Antibody Fv variants against an ESAT-6-like protein

The starting design is an antibody Fv that sits on a helical surface of its target, an ESAT-6-like protein from Actinomycetes. Every structure and binding outcome described here is a prediction drawn from a modeled interface, and none has been measured.

Target sequence: MAGMIGLDVEQVNALGDKLNHGAQEIKELVQKLNAALNGVQWKGTDGDKFRDEWHHQHVTQLNKVADALQHAGQTAKKNAQNQQQTSSAL

Starting design: VH: QVQLVQSGAEVKKPGASVKVSCKASGYTFTANSINWVRQAPGQGLEWMGWINPSNGVTDYAQKVQGRVTMTADTSTSTAYMDLRSLRSDDTAVYYCARSRYRSKSIVYDVWGQGTTVTVSS VL: DIVMTQTPLSLSVTPGQPASISCKSSQSLVNIVDITLLYWYLQKPGQPPQLLIYEVSNRFSGVPDRFSGSGSGTDFTLKISRVEAEDVGIYYCMQSRQEPVTFGQGTKVEIK

Numbering runs sequentially along each chain rather than by an antibody scheme. The heavy chain centers on target Asp52, His55 and His56: heavy-chain Ser33 hydrogen-bonds to the aspartate, while heavy-chain Trp50, Tyr101 and Ile106 gather around the histidines. Light-chain CDR-L1 lies against the target from Ile26 to Asn34 and also reaches target Asn63. Salt bridges link the antibody to target Lys64 and Asp67. This design is the current lead until a variant outranks it.

Light-chain Ile32 nestles against target Ile26, Lys27, Val30 and Asn63, and its backbone hydrogen-bonds to target Gln31 and Asn63. Would Ile32Met be likely to compromise the binder's hold? Yes, the predicted hold weakens, and the change is dropped. No reliable pose emerges, but a long, flexible methionine may fit this spot less snugly than a branched isoleucine.

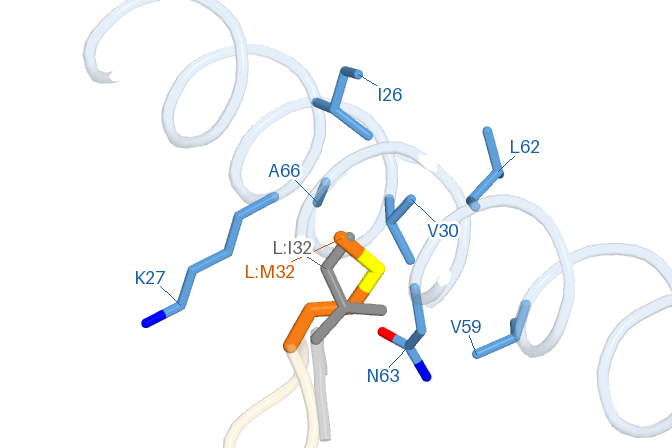
Light-chain Ile32Met, with the old side chain gray, the new one orange, and target residues including Ile26, Lys27, Val30 and Asn63 blue. Each close-up shows one of several predicted models, with close polar atoms joined by dashes; only those that persist from model to model count as bonds in the text.

Heavy-chain Ser33, in CDR-H1, hydrogen-bonds to target Asp52 through both backbone and side chain. Does Ser33Ala reduce affinity? Yes, computed affinity decreases, so serine stays. The variant's placement is uncertain, but alanine has no hydroxyl to offer the carboxylate, which probably accounts for the loss.

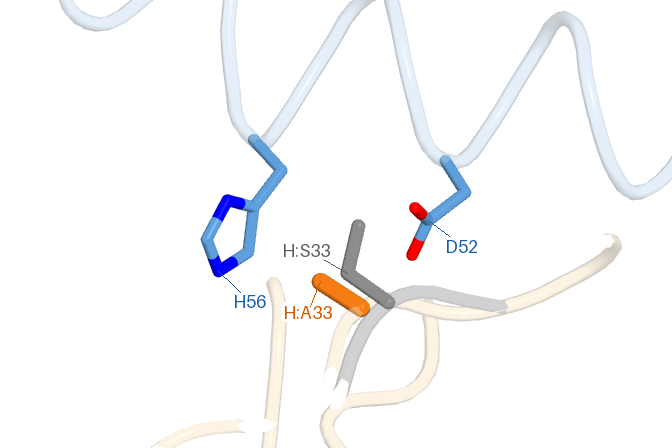
Heavy-chain Ser33Ala beside target Asp52 and His56.

What is the binding outcome of light-chain Ile32Asn, which puts an amide where isoleucine meets target Ile26, Lys27, Val30 and Asn63? A large predicted reduction, and the current lead stands. The model settles on no dependable pose. Asparagine is close to isoleucine in size, so the likely problem is a polar group giving up water to sit against nonpolar side chains.

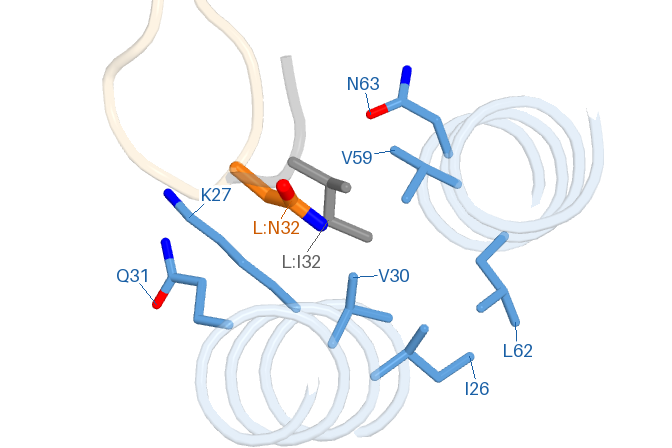
Light-chain Ile32Asn, laid onto the earlier design's pose, near target Ile26, Lys27, Val30, Gln31 and Asn63.

Heavy-chain Asn32, in CDR-H1, only grazes target Asp52. If the current lead acquired Asn32Tyr, which way would binding move? Sharply downward, by prediction, and the change is discarded. The new contacts cannot be read with confidence, though a bulky phenol ring may need more room than this edge of the interface offers.

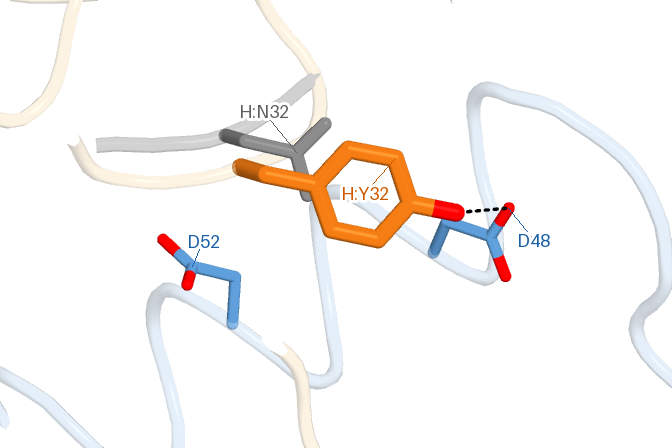
Heavy-chain Asn32Tyr beside target Asp48 and Asp52.

Light-chain Asn31, in CDR-L1, makes glancing contact with target Val59 and Asn63. Would Asn31Tyr loosen the binder's grip? Yes, the modeled grip is weaker, so asparagine remains. Without a trustworthy pose the cause is open, but the larger ring could disturb the loop that presents light-chain Ile32.

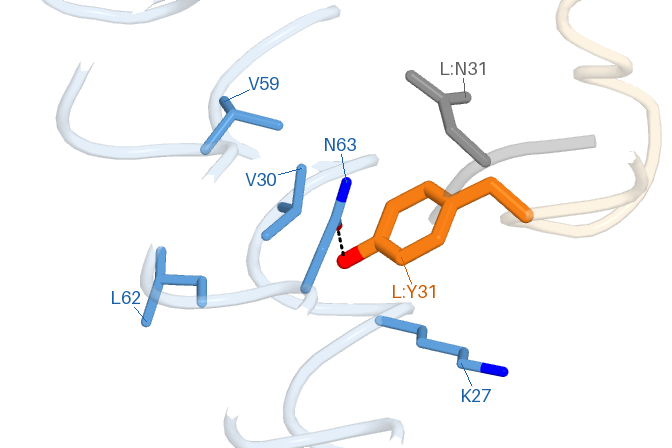
Light-chain Asn31Tyr near target Val30, Val59, Leu62 and Asn63.

Light-chain Ile32Thr puts another branched side chain at the position facing target Ile26, Lys27, Val30 and Asn63. Does it reduce affinity? Yes, affinity is expected to fall, and isoleucine is retained. The bound arrangement is unresolved. Threonine is shorter and carries a hydroxyl, which suggests that branching cannot make up for lost nonpolar bulk.

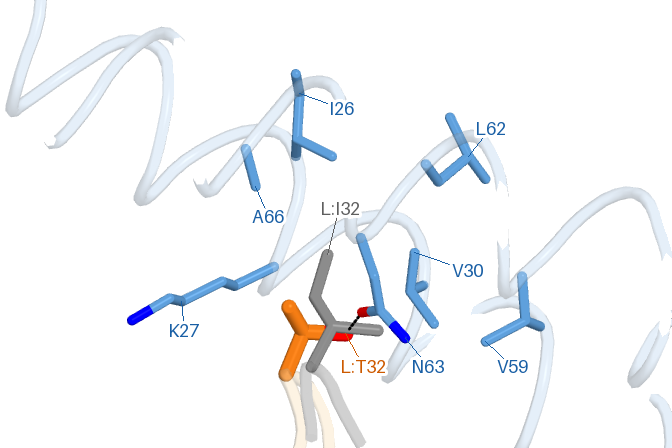
Light-chain Ile32Thr among target Ile26, Lys27, Val30 and Asn63.

Heavy-chain Asn55, in CDR-H2, brushes target Glu53 and Gln57, while light-chain Val33 rests against target Val30, Gln31 and Asn34. What comes of pairing heavy-chain Asn55Leu with light-chain Val33Asp? A reduction in predicted binding, and neither change is kept. There is no firm pose to inspect. A charge beside target Val30 is a plausible cost, but the two effects cannot be separated.

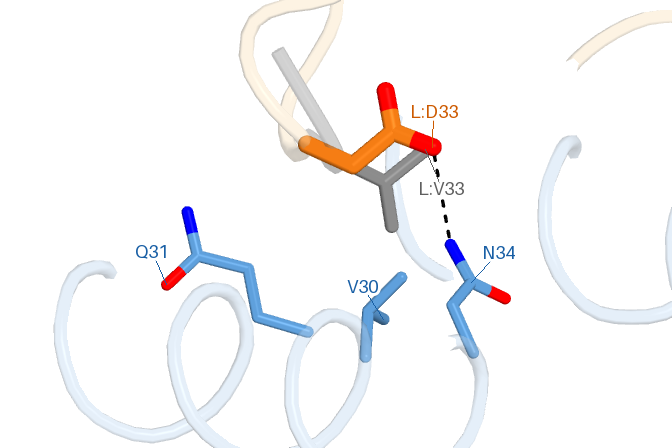
Light-chain Val33Asp beside target Val30, Gln31 and Asn34.

Heavy-chain Tyr101, in CDR-H3, lies against target Arg51 and His55, and light-chain Asp34 hydrogen-bonds to target Gln31. If the current lead took on heavy-chain Tyr101Asn and light-chain Asp34Ser, where would binding go? Downward, according to the model, so both are set aside. The pose is uncertain, and the loss could reflect the missing aromatic surface, serine's shorter reach, or both.

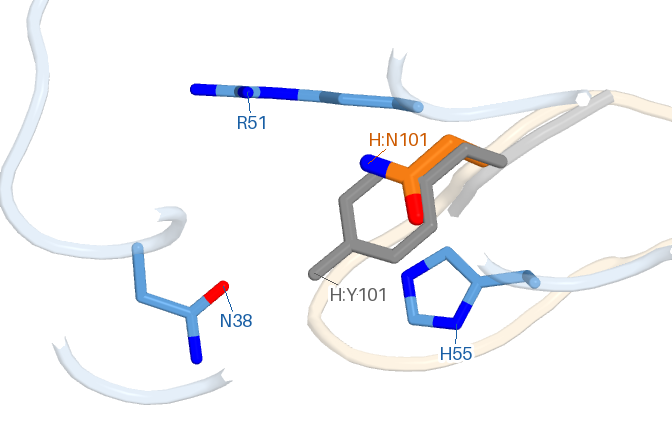
Heavy-chain Tyr101Asn near target Asn38, Arg51 and His55.

Would light-chain Asp34Glu, which lengthens the acidic side chain bonded to target Gln31, compromise the hold? That is unlikely: the predicted hold stays about the same, and the current lead keeps aspartate. Glutamate preserves the hydrogen bond and adds a salt bridge to target Lys27. The cost of ordering a longer side chain may cancel what that pairing offers.

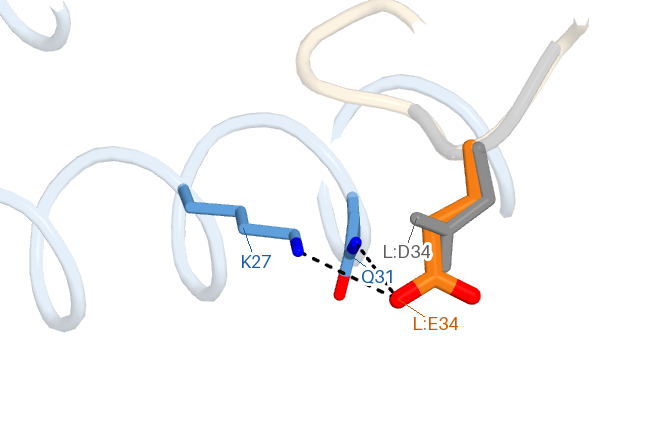
Light-chain Asp34Glu beside target Lys27 and Gln31.

In CDR-H2, heavy-chain Val57 leans on target Gln57, and heavy-chain Asp59 forms a salt bridge with target Lys64. Do Val57Ile and Asp59Leu together reduce affinity? No, computed affinity seems steady, and the pair is not carried forward. Isoleucine still meets target Gln57, while leucine finds no lasting contact. The salt bridge therefore looks dispensable, unless the isoleucine is offsetting its loss.

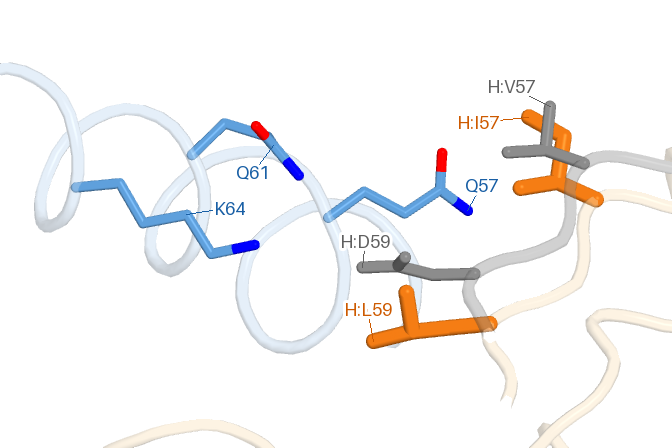
Heavy-chain Val57Ile and Asp59Leu near target Gln57, Gln61 and Lys64.

What is the binding outcome of heavy-chain Asn32His, at the position that lightly touches target Asp52? A predicted improvement, and this variant becomes the current lead. Histidine skims target Asp48 as well as Asp52, and neighboring heavy-chain Ala31 now settles against target Lys49. Direct contact remains faint, so the ring, smaller than tyrosine's, may help mainly by adjusting how the loop sits.

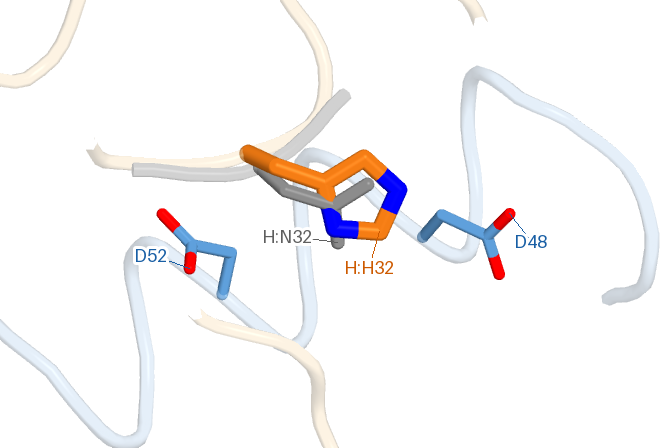
Heavy-chain Asn32His beside target Asp48 and Asp52.

Light-chain Arg97, in CDR-L3, makes a salt bridge with target Asp67. If the current lead acquired Arg97Lys, which direction would binding move? Downward in the prediction, so arginine stays. Lysine makes the same bridge, and the contacts do not explain the difference. Arginine's broad guanidinium group may simply meet the carboxylate with better geometry.

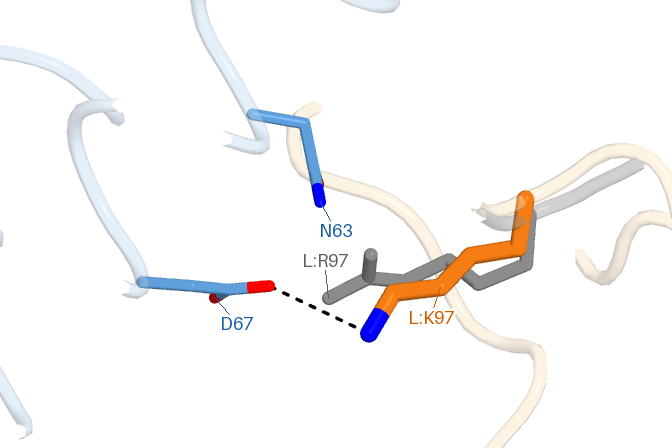
Light-chain Arg97Lys near target Asn63 and Asp67.

Would heavy-chain Tyr101Thr, replacing the ring that lies on target Arg51 and His55, weaken the hold? Yes, the computed hold weakens, and tyrosine is kept. Threonine reaches target Arg51 but no longer His55. Elsewhere, heavy-chain His32 and Ser99 gain packing against target Asp48 and His56 respectively, while heavy-chain Ala31 leaves target Lys49. Those shifts apparently cannot replace a ring that spans both target side chains.

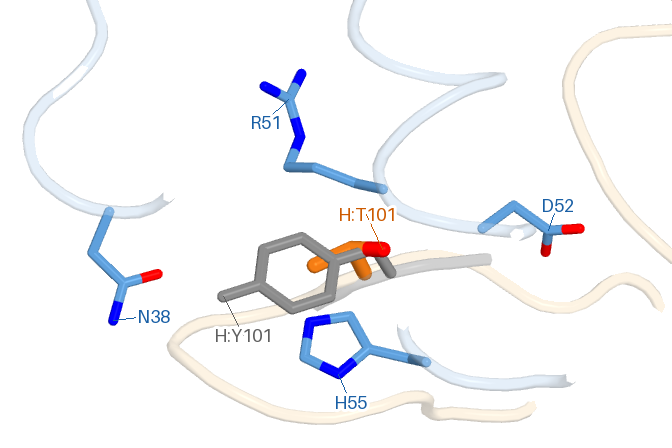
Heavy-chain Tyr101Thr near target Asn38, Arg51, Asp52 and His55.

With heavy-chain His32 in place, light-chain Ile32 still contacts target Ile26, Lys27, Val30 and Asn63. Does light-chain Ile32Thr reduce affinity in this setting? Yes, predicted affinity falls steeply, and the current lead is unchanged. Again no convincing pose appears, and a smaller, more polar side chain probably serves this patch poorly in either background.

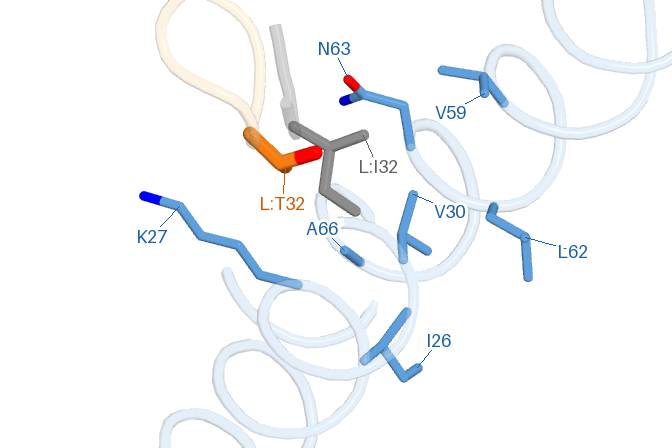
Light-chain Ile32Thr, laid onto the earlier design's pose, among target Ile26, Lys27, Val30 and Asn63.

Heavy-chain Thr28, in CDR-H1, sits against target Thr45, and heavy-chain Val57 against target Gln57. What results from combining Thr28Val and Val57Asn? An improvement in modeled binding, and both changes join the current lead. Valine keeps the contact with target Thr45, and asparagine adds a hydrogen bond to target Gln57 while still resting on it. Heavy-chain Ala31 loses its contact with target Lys49. The amide pairing or the less polar valine could explain the gain, but neither is tested alone.

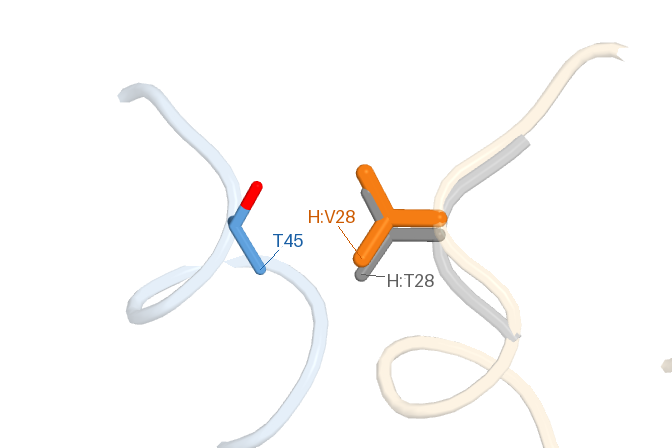
Heavy-chain Thr28Val beside target Thr45.

Suppose the current lead acquires heavy-chain Tyr101Asp, placing a carboxylate where the ring meets target Arg51 and His55. Which way would binding move? Far downward, the model predicts, and tyrosine stays. No pose is reliable enough to show contacts. Taken with the threonine variant, this suggests that the site rewards a broad packing surface, which a charge opposite to the arginine's cannot replace.

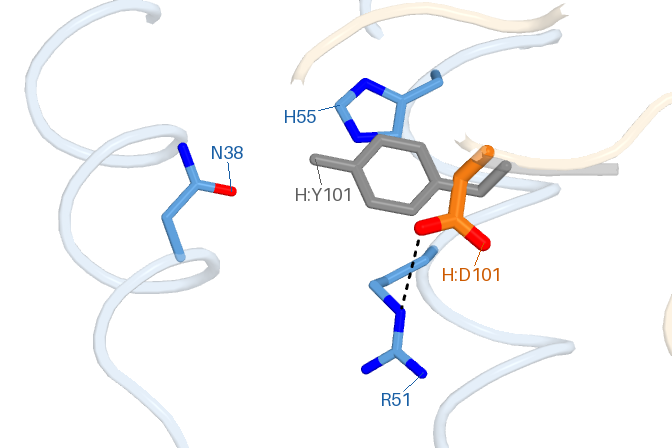
Heavy-chain Tyr101Asp near target Asn38, Arg51 and His55.

Light-chain Val33, in CDR-L1, contacts target Val30, Gln31 and Asn34. Would Val33Leu compromise the hold? That is unlikely: the hold is predicted to tighten, and the change is adopted. Leucine keeps those contacts and also reaches target Val59. Its extra length probably covers nonpolar surface that valine leaves open.

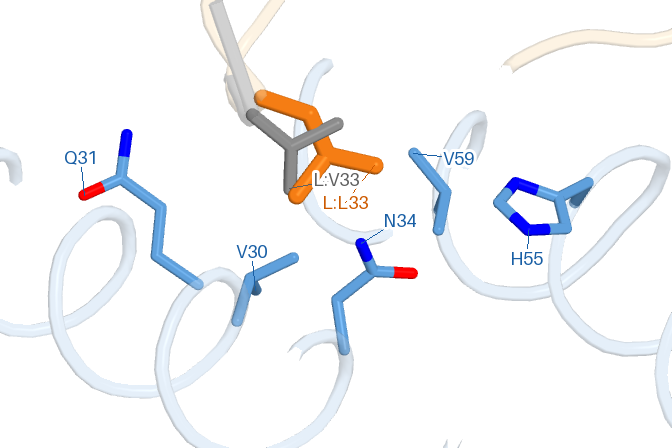
Light-chain Val33Leu among target Val30, Gln31, Asn34, His55 and Val59.

The best design overall carries heavy-chain Thr28Val, Asn32His and Val57Asn with light-chain Val33Leu. Its predicted binding ranks far above that of the starting design, and its interface is modeled with confidence.

Final design: VH: QVQLVQSGAEVKKPGASVKVSCKASGYVFTAHSINWVRQAPGQGLEWMGWINPSNGNTDYAQKVQGRVTMTADTSTSTAYMDLRSLRSDDTAVYYCARSRYRSKSIVYDVWGQGTTVTVSS VL: DIVMTQTPLSLSVTPGQPASISCKSSQSLVNILDITLLYWYLQKPGQPPQLLIYEVSNRFSGVPDRFSGSGSGTDFTLKISRVEAEDVGIYYCMQSRQEPVTFGQGTKVEIK

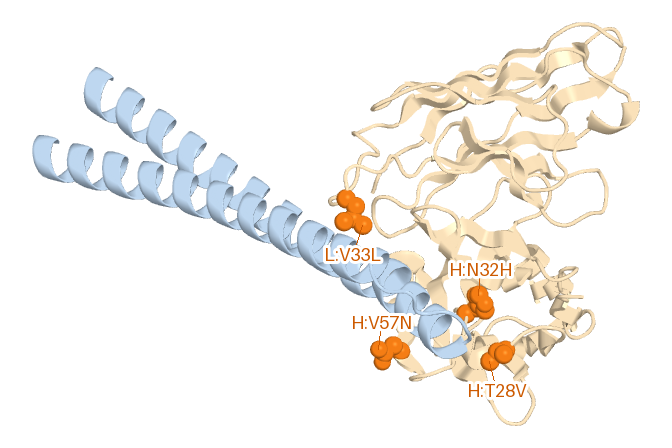
The whole final complex, with the target pale blue, the binder pale orange, and side chains that differ from the start as orange spheres.

On the light chain, the predictions favor well-fitted aliphatic side chains around target Val30: isoleucine at position 32, and at position 33 a leucine long enough to reach target Val59. They prefer arginine to lysine at light-chain position 97, opposite target Asp67, and accept either acidic residue at light-chain position 34, beside target Lys27 and Gln31.

On the heavy chain, they favor a hydroxyl at position 33 for target Asp52 and an aromatic ring at position 101 across target Arg51 and His55. Heavy-chain Trp50 and Ile106 remain against target His56, though neither is varied. Histidine suits heavy-chain position 32, and heavy-chain Val28 and Asn57 are favored as a pair.

The predictions argue against polar or more flexible replacements for light-chain Ile32, small polar or acidic replacements for heavy-chain Tyr101, removal of the heavy-chain Ser33 hydroxyl, and tyrosine at heavy-chain position 32 or light-chain position 31. Variants that gain a salt bridge to target Lys27 or lose one to target Lys64 rank about level, so side-chain fit appears to be a better guide on this surface than added charge pairs.